# Binding a mixed surface on a Xanthocytophaga response regulator

A surface where greasy and charged side chains lie together poses a chemical problem: a binder must cover the hydrocarbon while leaving the charges access to water or a partner. The site considered here, on a response regulator from Xanthocytophaga, is such a surface. All structures and binding effects described below are computed, and none is measured.

Target sequence: MNSTEHIHILIAEDDDDDVFMLENSLREQFPHWRYTFFTNGQELLTYLSSKTTHANTFPGNNTEETSTIISLIILDINMPRKDGIQTVKEIRQLPAYAMVPVIGFSTTNSLLQVEEFIKQGGNSFMQKPDNYNDFHLLVGQLPLLISQASSADGSQS

Starting binder, a helical miniprotein of 88 residues: SRKERLKEIMEELTKLNDKLSKAFDEHFPKLSPEVRRKAQPQMAIYEFIQDLATNNPDKIDDEELDRMEEIAVEMEELIEEIRKEASQ

Predicted structure:
């Protein structure tokens, strides 16, 4: 019954097998969190934009996710239509989501790609596992990553 | 060899990241927004490099090692930039 803390994870991933493994592990370990999956970065950006516009224009209906906190965004940076690097750059141009932690998630080992993702506003990067056990371990670490992103925003006295 | 080269650069990057983190934390209120924007990404990039070197070292080729050496130079320059601002 401890549902006053709303955890909402957005995931942009176009590979159905990776979505299947990720979603199954998320729902098994954290069944009370909210998950919204997108097949590309543009769908995610459209969602974020419409959520901001919708929340601001309905002053009488403030219980419906009006104060919804996006706890974490997971982006596959090698998506075919709008890659994760461009997506994180655009997320950071939305003031309501300037501080939301964004984790890159890909099979790439390209240090150049990772550097660019971080420089454009990504917070961290994780190599995409190639088996379920490693997906499960990675998912198990998400609460710590979410908590660390919150403390990085902590202002000192 | 590539493994020896990786070991040497990782020892250097770790020392530089320790210096960068300490300087950043110690002098944060004095730092310009421009320097703050440079330092945090650099520490996040180091975290990826450390993870890659620890968990998947065979995926680091000579081009990646060349870039890591350039990153070390960038970290040294950033540490000096922080110290210069802190002394003003």
């Amino acid at each position: 019954m401890n549902s006053t803390e709303h955890i909402h994870i957005l995931i942009a991933e176009d590979d159905d097998d990776d979505v299947f493994m990720l979603e199954n592990s998320l729902r098994e370990q954290f069944p009370h969190w909210r998950y919204t999956f997108f097949t590309n970065g543009q769908e995610l950006l459209t969602y974020l934009s419409s959520k901001t516009t919708h929340a601001n224009t309905f002053p009488g209906n403030n219980t419906e996710e009006t104060s919804t906190i996006i706890s974490l965004i997971i982006l596959d940076i090698n998506m075919p239509r709008k890659d994760g690097i461009q997506t994180v750059k655009e997320i950071r141009q939305l003031p309501a989501y300037a501080m939301v932690p964004v984790i890159g998630f890909s099979t790439t080992n390209s240090l150049l790609q990772v550097e660019e993702f971080i420089k454009q506003g990504g917070n961290s990067f994780m190599q995409k596992p190639d088996n379920y056990n490693d997906f499960h371990l990675l998912v198990g670490q998400l609460p710590l990553l979410i908590s660390q992103a919150s403390s990085a925003d902590g202002s000192q006295s | 060899s590539r493994k020896e080269r990786l070991k040497e650069i990782m020892e250097e990057l770790t020392k530089l990241n320790d210096k960068l983190s300490k300087a950043f934390d110690e002098h944060f209120p004095k730092l310009s927004p421009e320097v703050r924007r440079k330092a945090q990404p650099q520490m996040a990039i180091y975290e990826f490099i450390q993870d890659l070197a620890t968990n998947n070292p065979d995926k680091i080729d000579d081009e990646e090692l060349d870039r890591m050496e350039e990153i070390a130079v960038e970290m040294e320059e950033l540490i000096e930039e922080i110290r210069k601002e802190a002394s003003q």

On the target, one helix presents the nonpolar L111, L112, V114 and I118 alongside the charged E115 and K119. N109 lies in the loop before it, and F125 and Q127 lie on a strand. The binder faces this surface with its second and third helices and the loop between them. Each variant applies swaps to the running best, initially the starting binder, and is compared with it.

## The target helix around L111 and E115

The first variant combines I45M and E64Y. Binder I45, in helix 2, rests against target E115 and I118, while binder E64, in helix 3, touches L111 and hydrogen-bonds to its backbone. The predicted effect is negative. M45 trades I118 for L111, Y64 moves its hydrogen bond to the N109 backbone, and binder I71 loses E115. Poorer coverage of the target helix may be the cost, though either swap could be responsible.

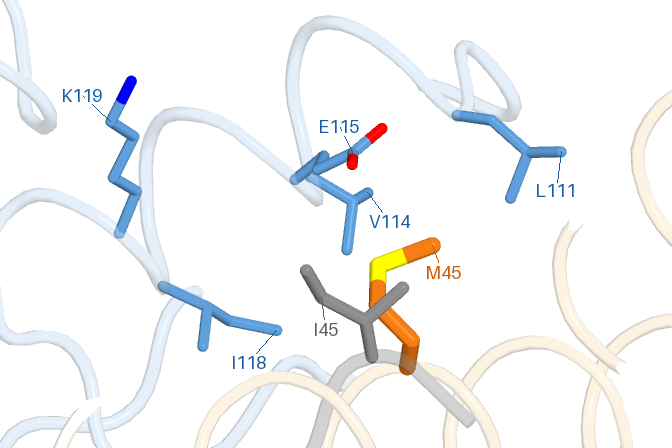
I45M near target L111, E115 and I118, with the old side chain in gray, the new one in orange and target residues in blue. These views use one predicted model apiece and draw its polar contacts as dashes; the text counts only contacts that most of the models share.

Next come I45Y, K59D and I71K. Besides I45, these replace binder K59, a loop residue against target N109, and I71, which covers L111 and E115. The predicted effect is strongly negative, and the binder cannot be placed reliably. Putting a bulky ring and a charge at two nonpolar contact positions plausibly disrupts the fit.

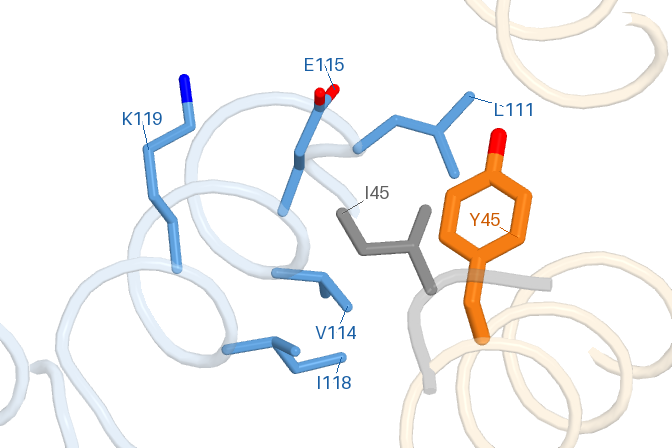
I45Y with target L111, E115 and I118.

F48Y, R67M and I71V are tried together. Binder F48 spans target L111, V114, F125 and Q127. Binder R67 lies along L111 and forms a salt bridge with E115, near the like-charged K119, and I71 adjoins L111 and E115. Here the predicted effect is negative. Y48 keeps the nonpolar contacts but loses Q127, M67 touches L111 and L112 without a salt bridge, and V71 has no lasting contact. Leaving E115 without either partner is a likely cost.

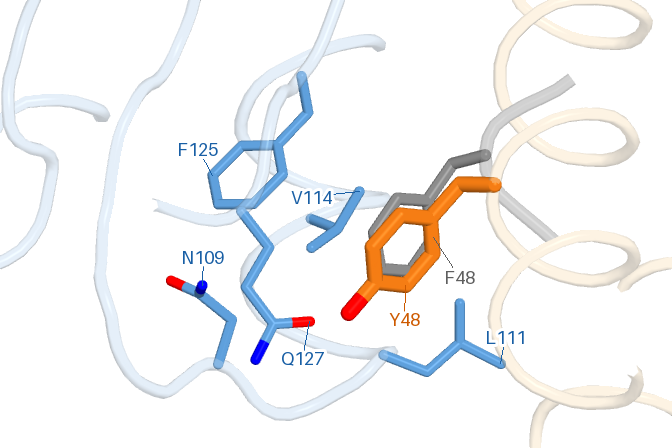
F48Y among target L111, V114, F125 and Q127.

Another variant carries K19E, E64M and R83Y. Of the original binder residues, only E64 makes steady contact, at target L111. The predicted effect is positive, and this becomes the running best. M64 stays against L111 without the hydrogen bond, E19 and Y83 make no steady contact, and binder K59 leaves N109. Methionine may suit a leucine neighbor because it has no charge to strip of water, but the other swaps could contribute through the binder's own fold.

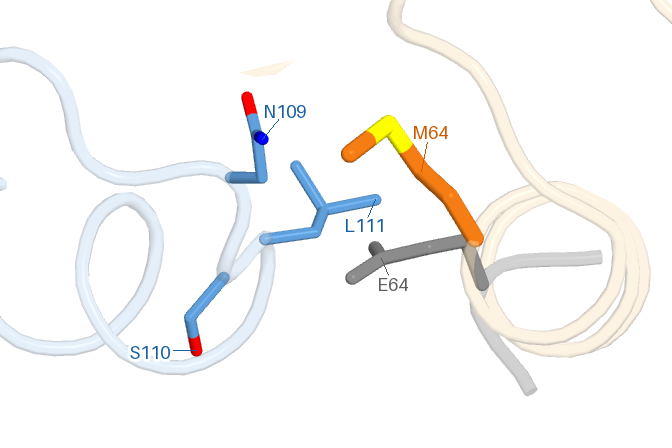
E64M beside target N109, S110 and L111.

## The edge at I118 and K119

R37K and Q42Y alter two residues of binder helix 2, neither in steady contact with the target. Their predicted effect is positive, and both are carried forward. Y42 lies against target K119 and hydrogen-bonds to it, binder P41 now meets K119 too, and K37 shows no steady contact. Tyrosine offers a ring for lysine's hydrocarbon stem and a hydroxyl for hydrogen bonding, which may explain the gain, although it is not tested alone.

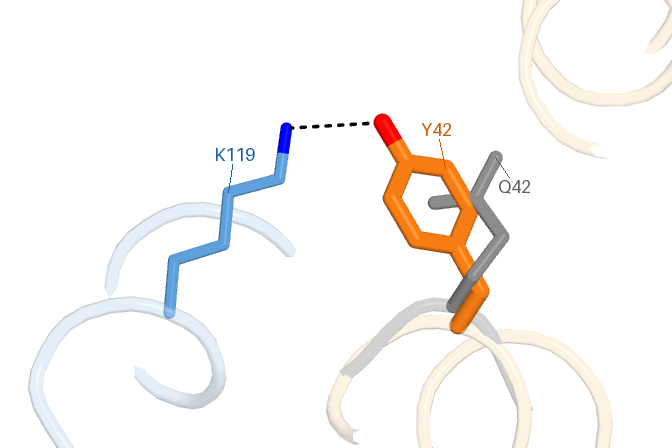
Q42Y beside target K119.

P41I, A44F and I71L change the binder residues touching target K119, I118 and the L111–E115 pair, respectively. The result is a large negative predicted effect. I41 reaches I118 and K119, and F44 extends from I118 to S124 and F125, but the binder shifts. Y42 loses K119, I45 exchanges I118 for V114, and L71 only grazes its partners. A ring in place of the small alanine may wedge the helix out of position, so new contacts need not mean a better fit.

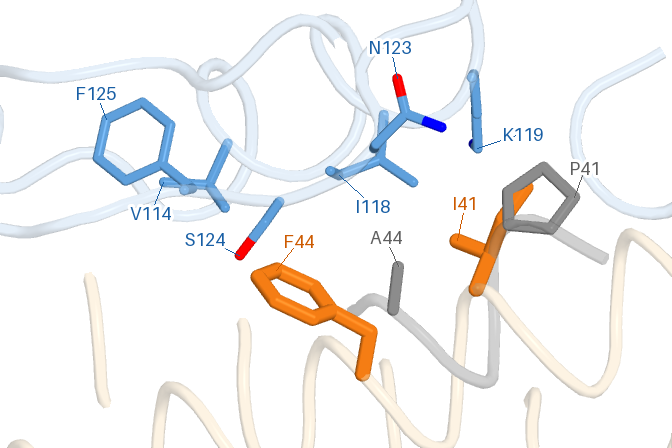
A44F and P41I near target I118, K119, S124 and F125.

## The nonpolar patch and its flanks

The next swaps are F48V, M64I and E74Q. In the running best, F48 covers target L111, V114 and F125, M64 touches L111, and E74 sits near the like-charged E115. The predicted effect is sharply negative. V48 no longer reaches L111, I64 only brushes N109 and L111, and Q74 hardly meets the target. Shorter, branched side chains probably leave L111 poorly covered, outweighing any relief of charge repulsion.

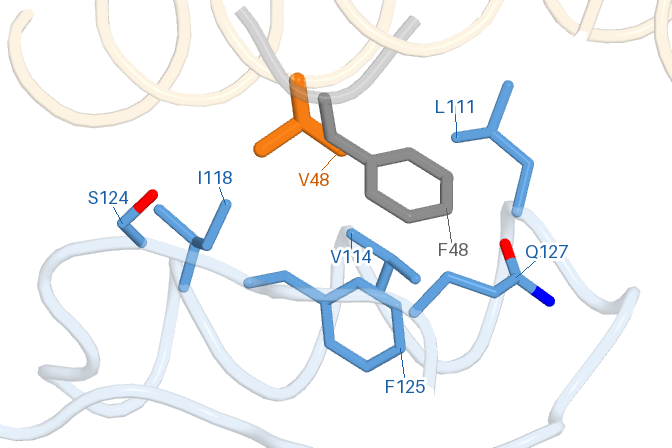
F48V facing target L111, V114 and F125.

I49L, R67P and I71V all replace binder residues that touch target L111. R67 also contacts L112 and pairs with E115, and I71 lies against E115. A strongly negative predicted effect follows. L49 and P67 still meet L111, and binder L52 gains Q127, but the salt bridge is gone and V71 makes only glancing contact. Proline also lacks the backbone NH that a helix uses for hydrogen bonding, so it may distort helix 3.

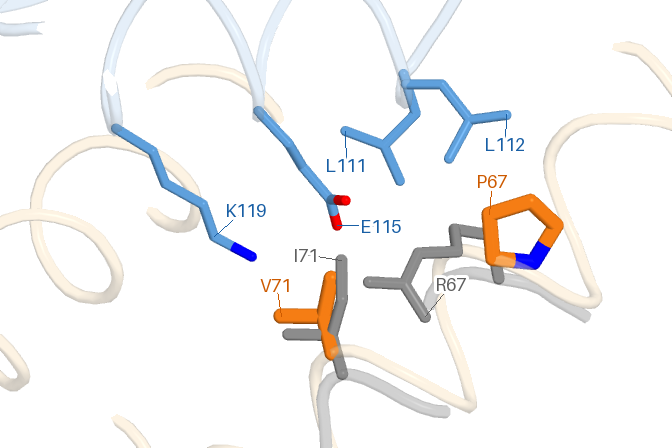
R67P and I71V opposite target L111, L112 and E115.

With P41D, M64K and I71V, the affected contacts are those of P41 with target K119, M64 with L111, and I71 with L111 and E115. The predicted effect is neutral, and the running best stays. D41 meets I118, while K64 lies against N109 and hydrogen-bonds to its backbone. V71 only skims E115, and Y42 loses K119. Gains and losses may cancel. Evidently valine at 71 can be tolerated, so it need not explain the earlier setbacks.

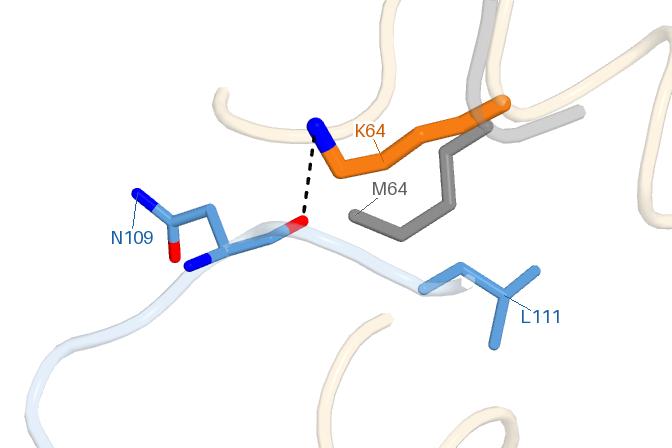
M64K beside target N109 and L111.

## Around the charge of E115

P41A and I45K replace the binder proline at target K119 and the isoleucine at E115 and I118. The predicted effect is negative. K45 forms a salt bridge with E115 but gives up I118, which A41 scarcely reaches. The binder shifts, F48 picks up N109, and Y42 parts from K119. The new ion pair seems not to repay the lost packing.

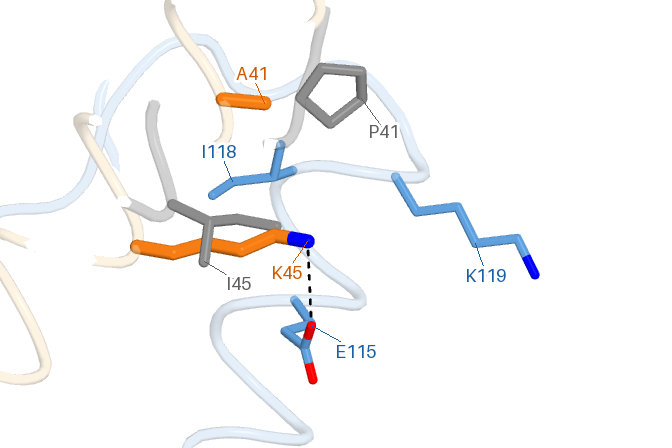
I45K and P41A near target E115, I118 and K119.

P41S and I71R again change the residue at target K119, this time along with the isoleucine over L111 and E115. This pair also has a negative predicted effect. R71 makes a salt bridge to E115 but leaves L111, and S41 has only faint contact with I118. In the shifted complex, K59 regains N109 and Y42 loses K119. Since binder R67 already pairs with E115, another cation may be worth less than nonpolar cover.

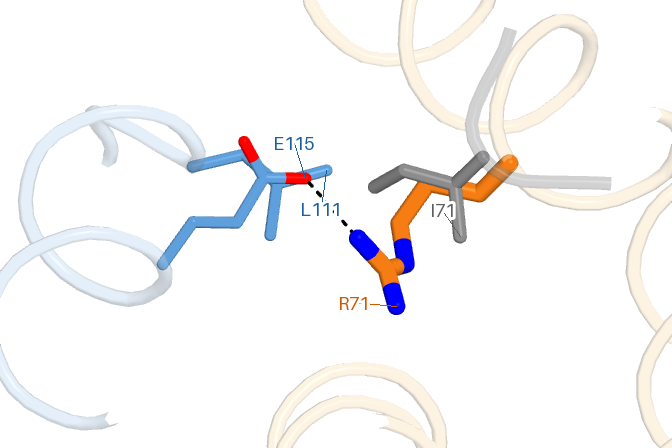
I71R beside target L111 and E115.

## From the helix across to the strand

F48Y is paired with Q50Y. Binder F48 sits on target L111, V114 and F125, whereas Q50 has no steady partner. The predicted effect is essentially nil, and neither swap is kept. Y48 preserves the ring's contacts and adds a hydrogen bond to Q127, while Y50 stays out of the interface. The ring appears to do the work, with the hydroxyl perhaps just exchanging a bond to water for one to glutamine.

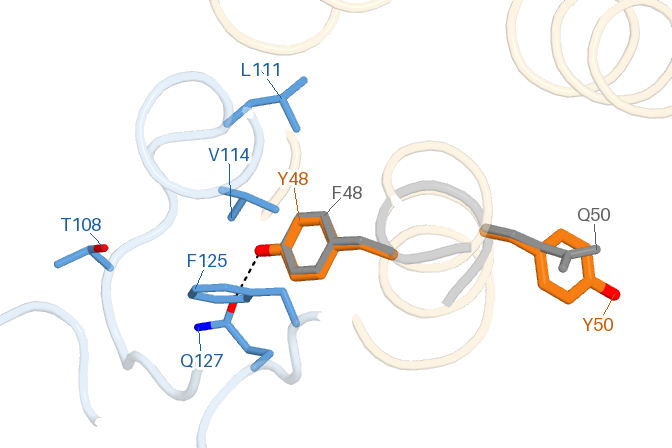
F48Y and Q50Y with target L111, V114, F125 and Q127.

I45L and I71A replace the two binder isoleucines beside target E115, which also touch I118 and L111, respectively. Their predicted effect is negative and large. L45 meets L111, V114 and E115 but not I118, and A71 falls out of contact. The binder moves, bringing P41 to I118 and F48 to Q127 while separating Y42 from K119. Alanine probably leaves a gap, and leucine's different branching may seat the helix differently.

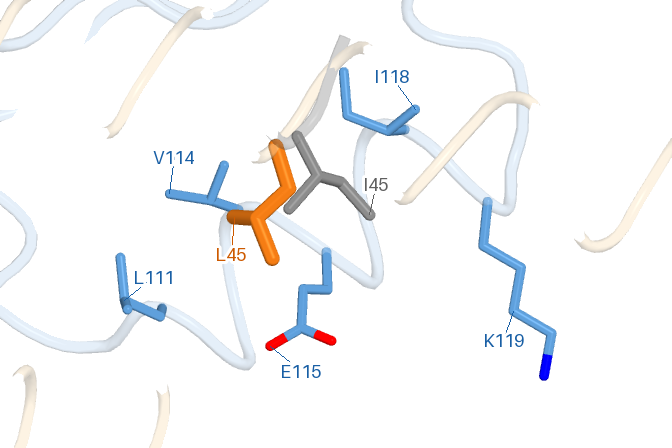
I45L among target L111, V114, E115 and I118.

Another combination is P41D, L52F and K59E. Binder P41 touches target K119, L52 only grazes Q127, and K59 lightly brushes N109 and Q127. The predicted effect is positive, making this the running best. F52 settles against Q127, D41 meets I118, and E59 remains marginal, while Y42 loses its hold on K119. The larger ring at 52 plausibly fills space over the strand. P41D behaved similarly in a neutral variant, which points toward the other two swaps without separating them.

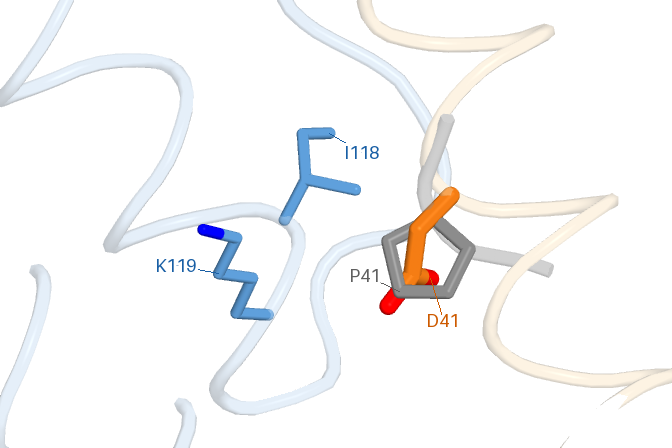
P41D beside target I118 and K119.

F24S, A44M and N56Q follow. Binder F24, in helix 1, has no steady target contact, A44 sits against I118, and N56 is just within reach of Q127. The predicted effect is heavily negative. M44 keeps I118 and adds N123, while S24 and Q56 gain nothing. The contacts do not explain so large a loss. Methionine may crowd position 44, or removing F24 may loosen the binder's core.

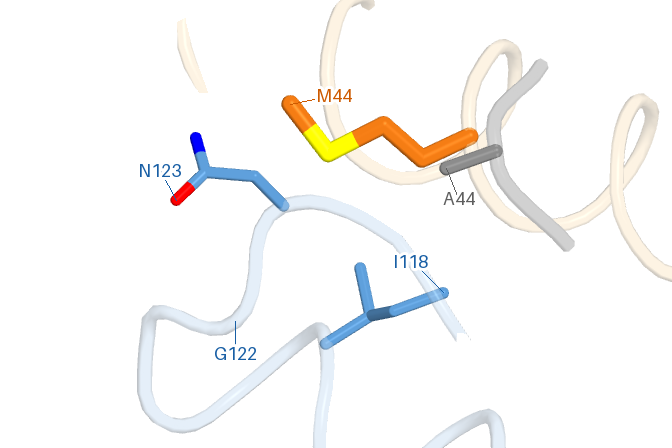
A44M near target I118, G122 and N123.

F28Q, F48T and R67L replace a helix 1 residue with no steady target contact, the ring over target L111, V114 and F125, and the arginine that touches L111 and L112 and pairs with E115. The predicted effect is strongly negative, with no trustworthy model of the complex. Losing both ring and salt bridge is a likely cause, and F28Q may also disturb the fold.

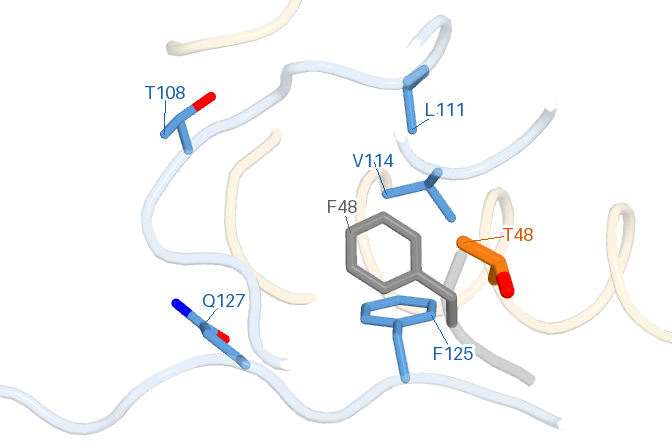
F48T with target L111, V114, F125 and Q127.

## The borders at N109 and Q127

F48Y now accompanies M64D. Binder F48 covers target L111, V114 and F125, and M64 lies against N109 and L111. The predicted effect is negative. Y48 retains the ring's partners, but D64 hardly reaches L111 and loses N109. Because F48Y was tolerated in an earlier variant, aspartate is the likelier cause, being short and charged where a longer chain provided cover.

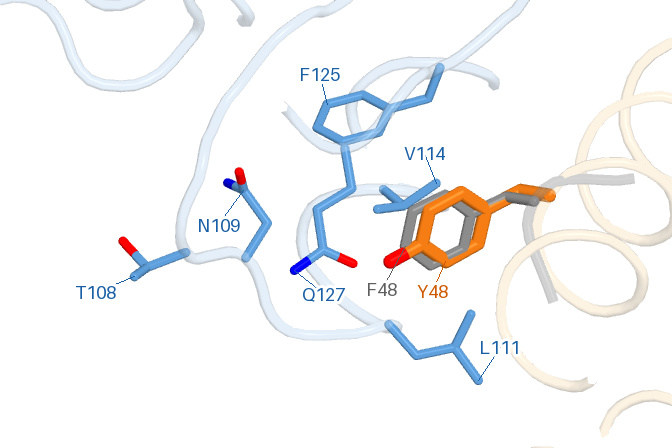
F48Y near target N109, L111, V114 and F125.

F28Y, Q40E and N56M change two binder residues without steady target contact and one that only brushes Q127. The predicted effect is neutral, so the running best stands. Y28 and E40 stay clear of the target, and M56 is as marginal as the asparagine, consistent with an interface left largely unchanged.

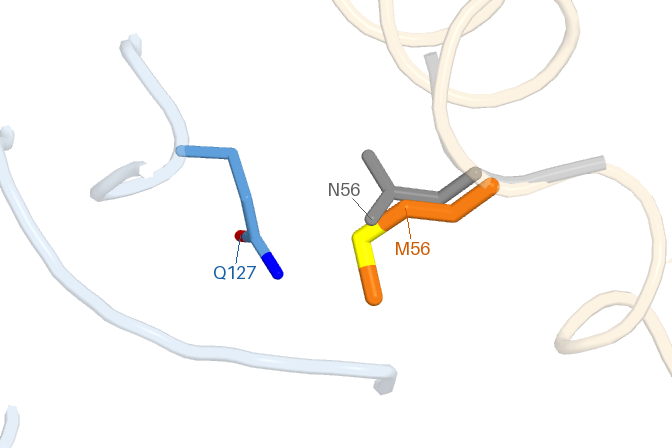
N56M beside target Q127.

## What the target wants

The overall best design carries K19E, R37K, P41D, Q42Y, L52F, K59E, E64M and R83Y. It is predicted to bind far better than the starting binder, and its interface is modelled with confidence. In this complex, binder K37 also hydrogen-bonds to the backbone of target K119, and binder D25 touches S157.

Final sequence: SRKERLKEIMEELTKLNDELSKAFDEHFPKLSPEVRKKAQDYMAIYEFIQDFATNNPDEIDDEMLDRMEEIAVEMEELIEEIYKEASQ

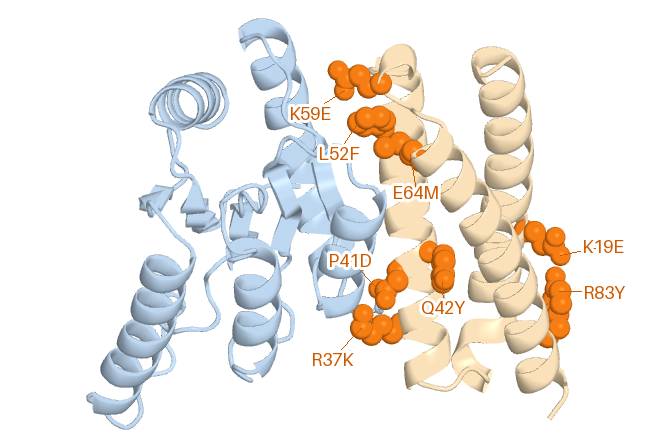
The whole final complex, with the target in pale blue, the binder in pale orange and side chains that differ from the start as orange spheres.

The predictions favor broad nonpolar coverage of target L111, V114, I118 and F125. Binder position 48 needs an aromatic ring, with phenylalanine retained and tyrosine tolerated. Isoleucines at 45, 49 and 71 cover the target helix, alanine at 44 fits close to I118, and arginine at 67 both lies along L111 and L112 and pairs with E115.

At the borders, the predictions favor a long, flexible side chain at 64, preferably methionine, along with phenylalanine at 52 against Q127 and aspartate at 41 beside I118. Tyrosine at 42 arrives with a predicted gain, but its contact with K119 proves dispensable.

They disfavor bulk at 44, small side chains at 48, loss of the arginine at 67, aspartate at 64, and trading the isoleucine at 45 or 71 for another salt bridge to E115. Because every variant combines swaps, these preferences are inferences from the pattern across variants.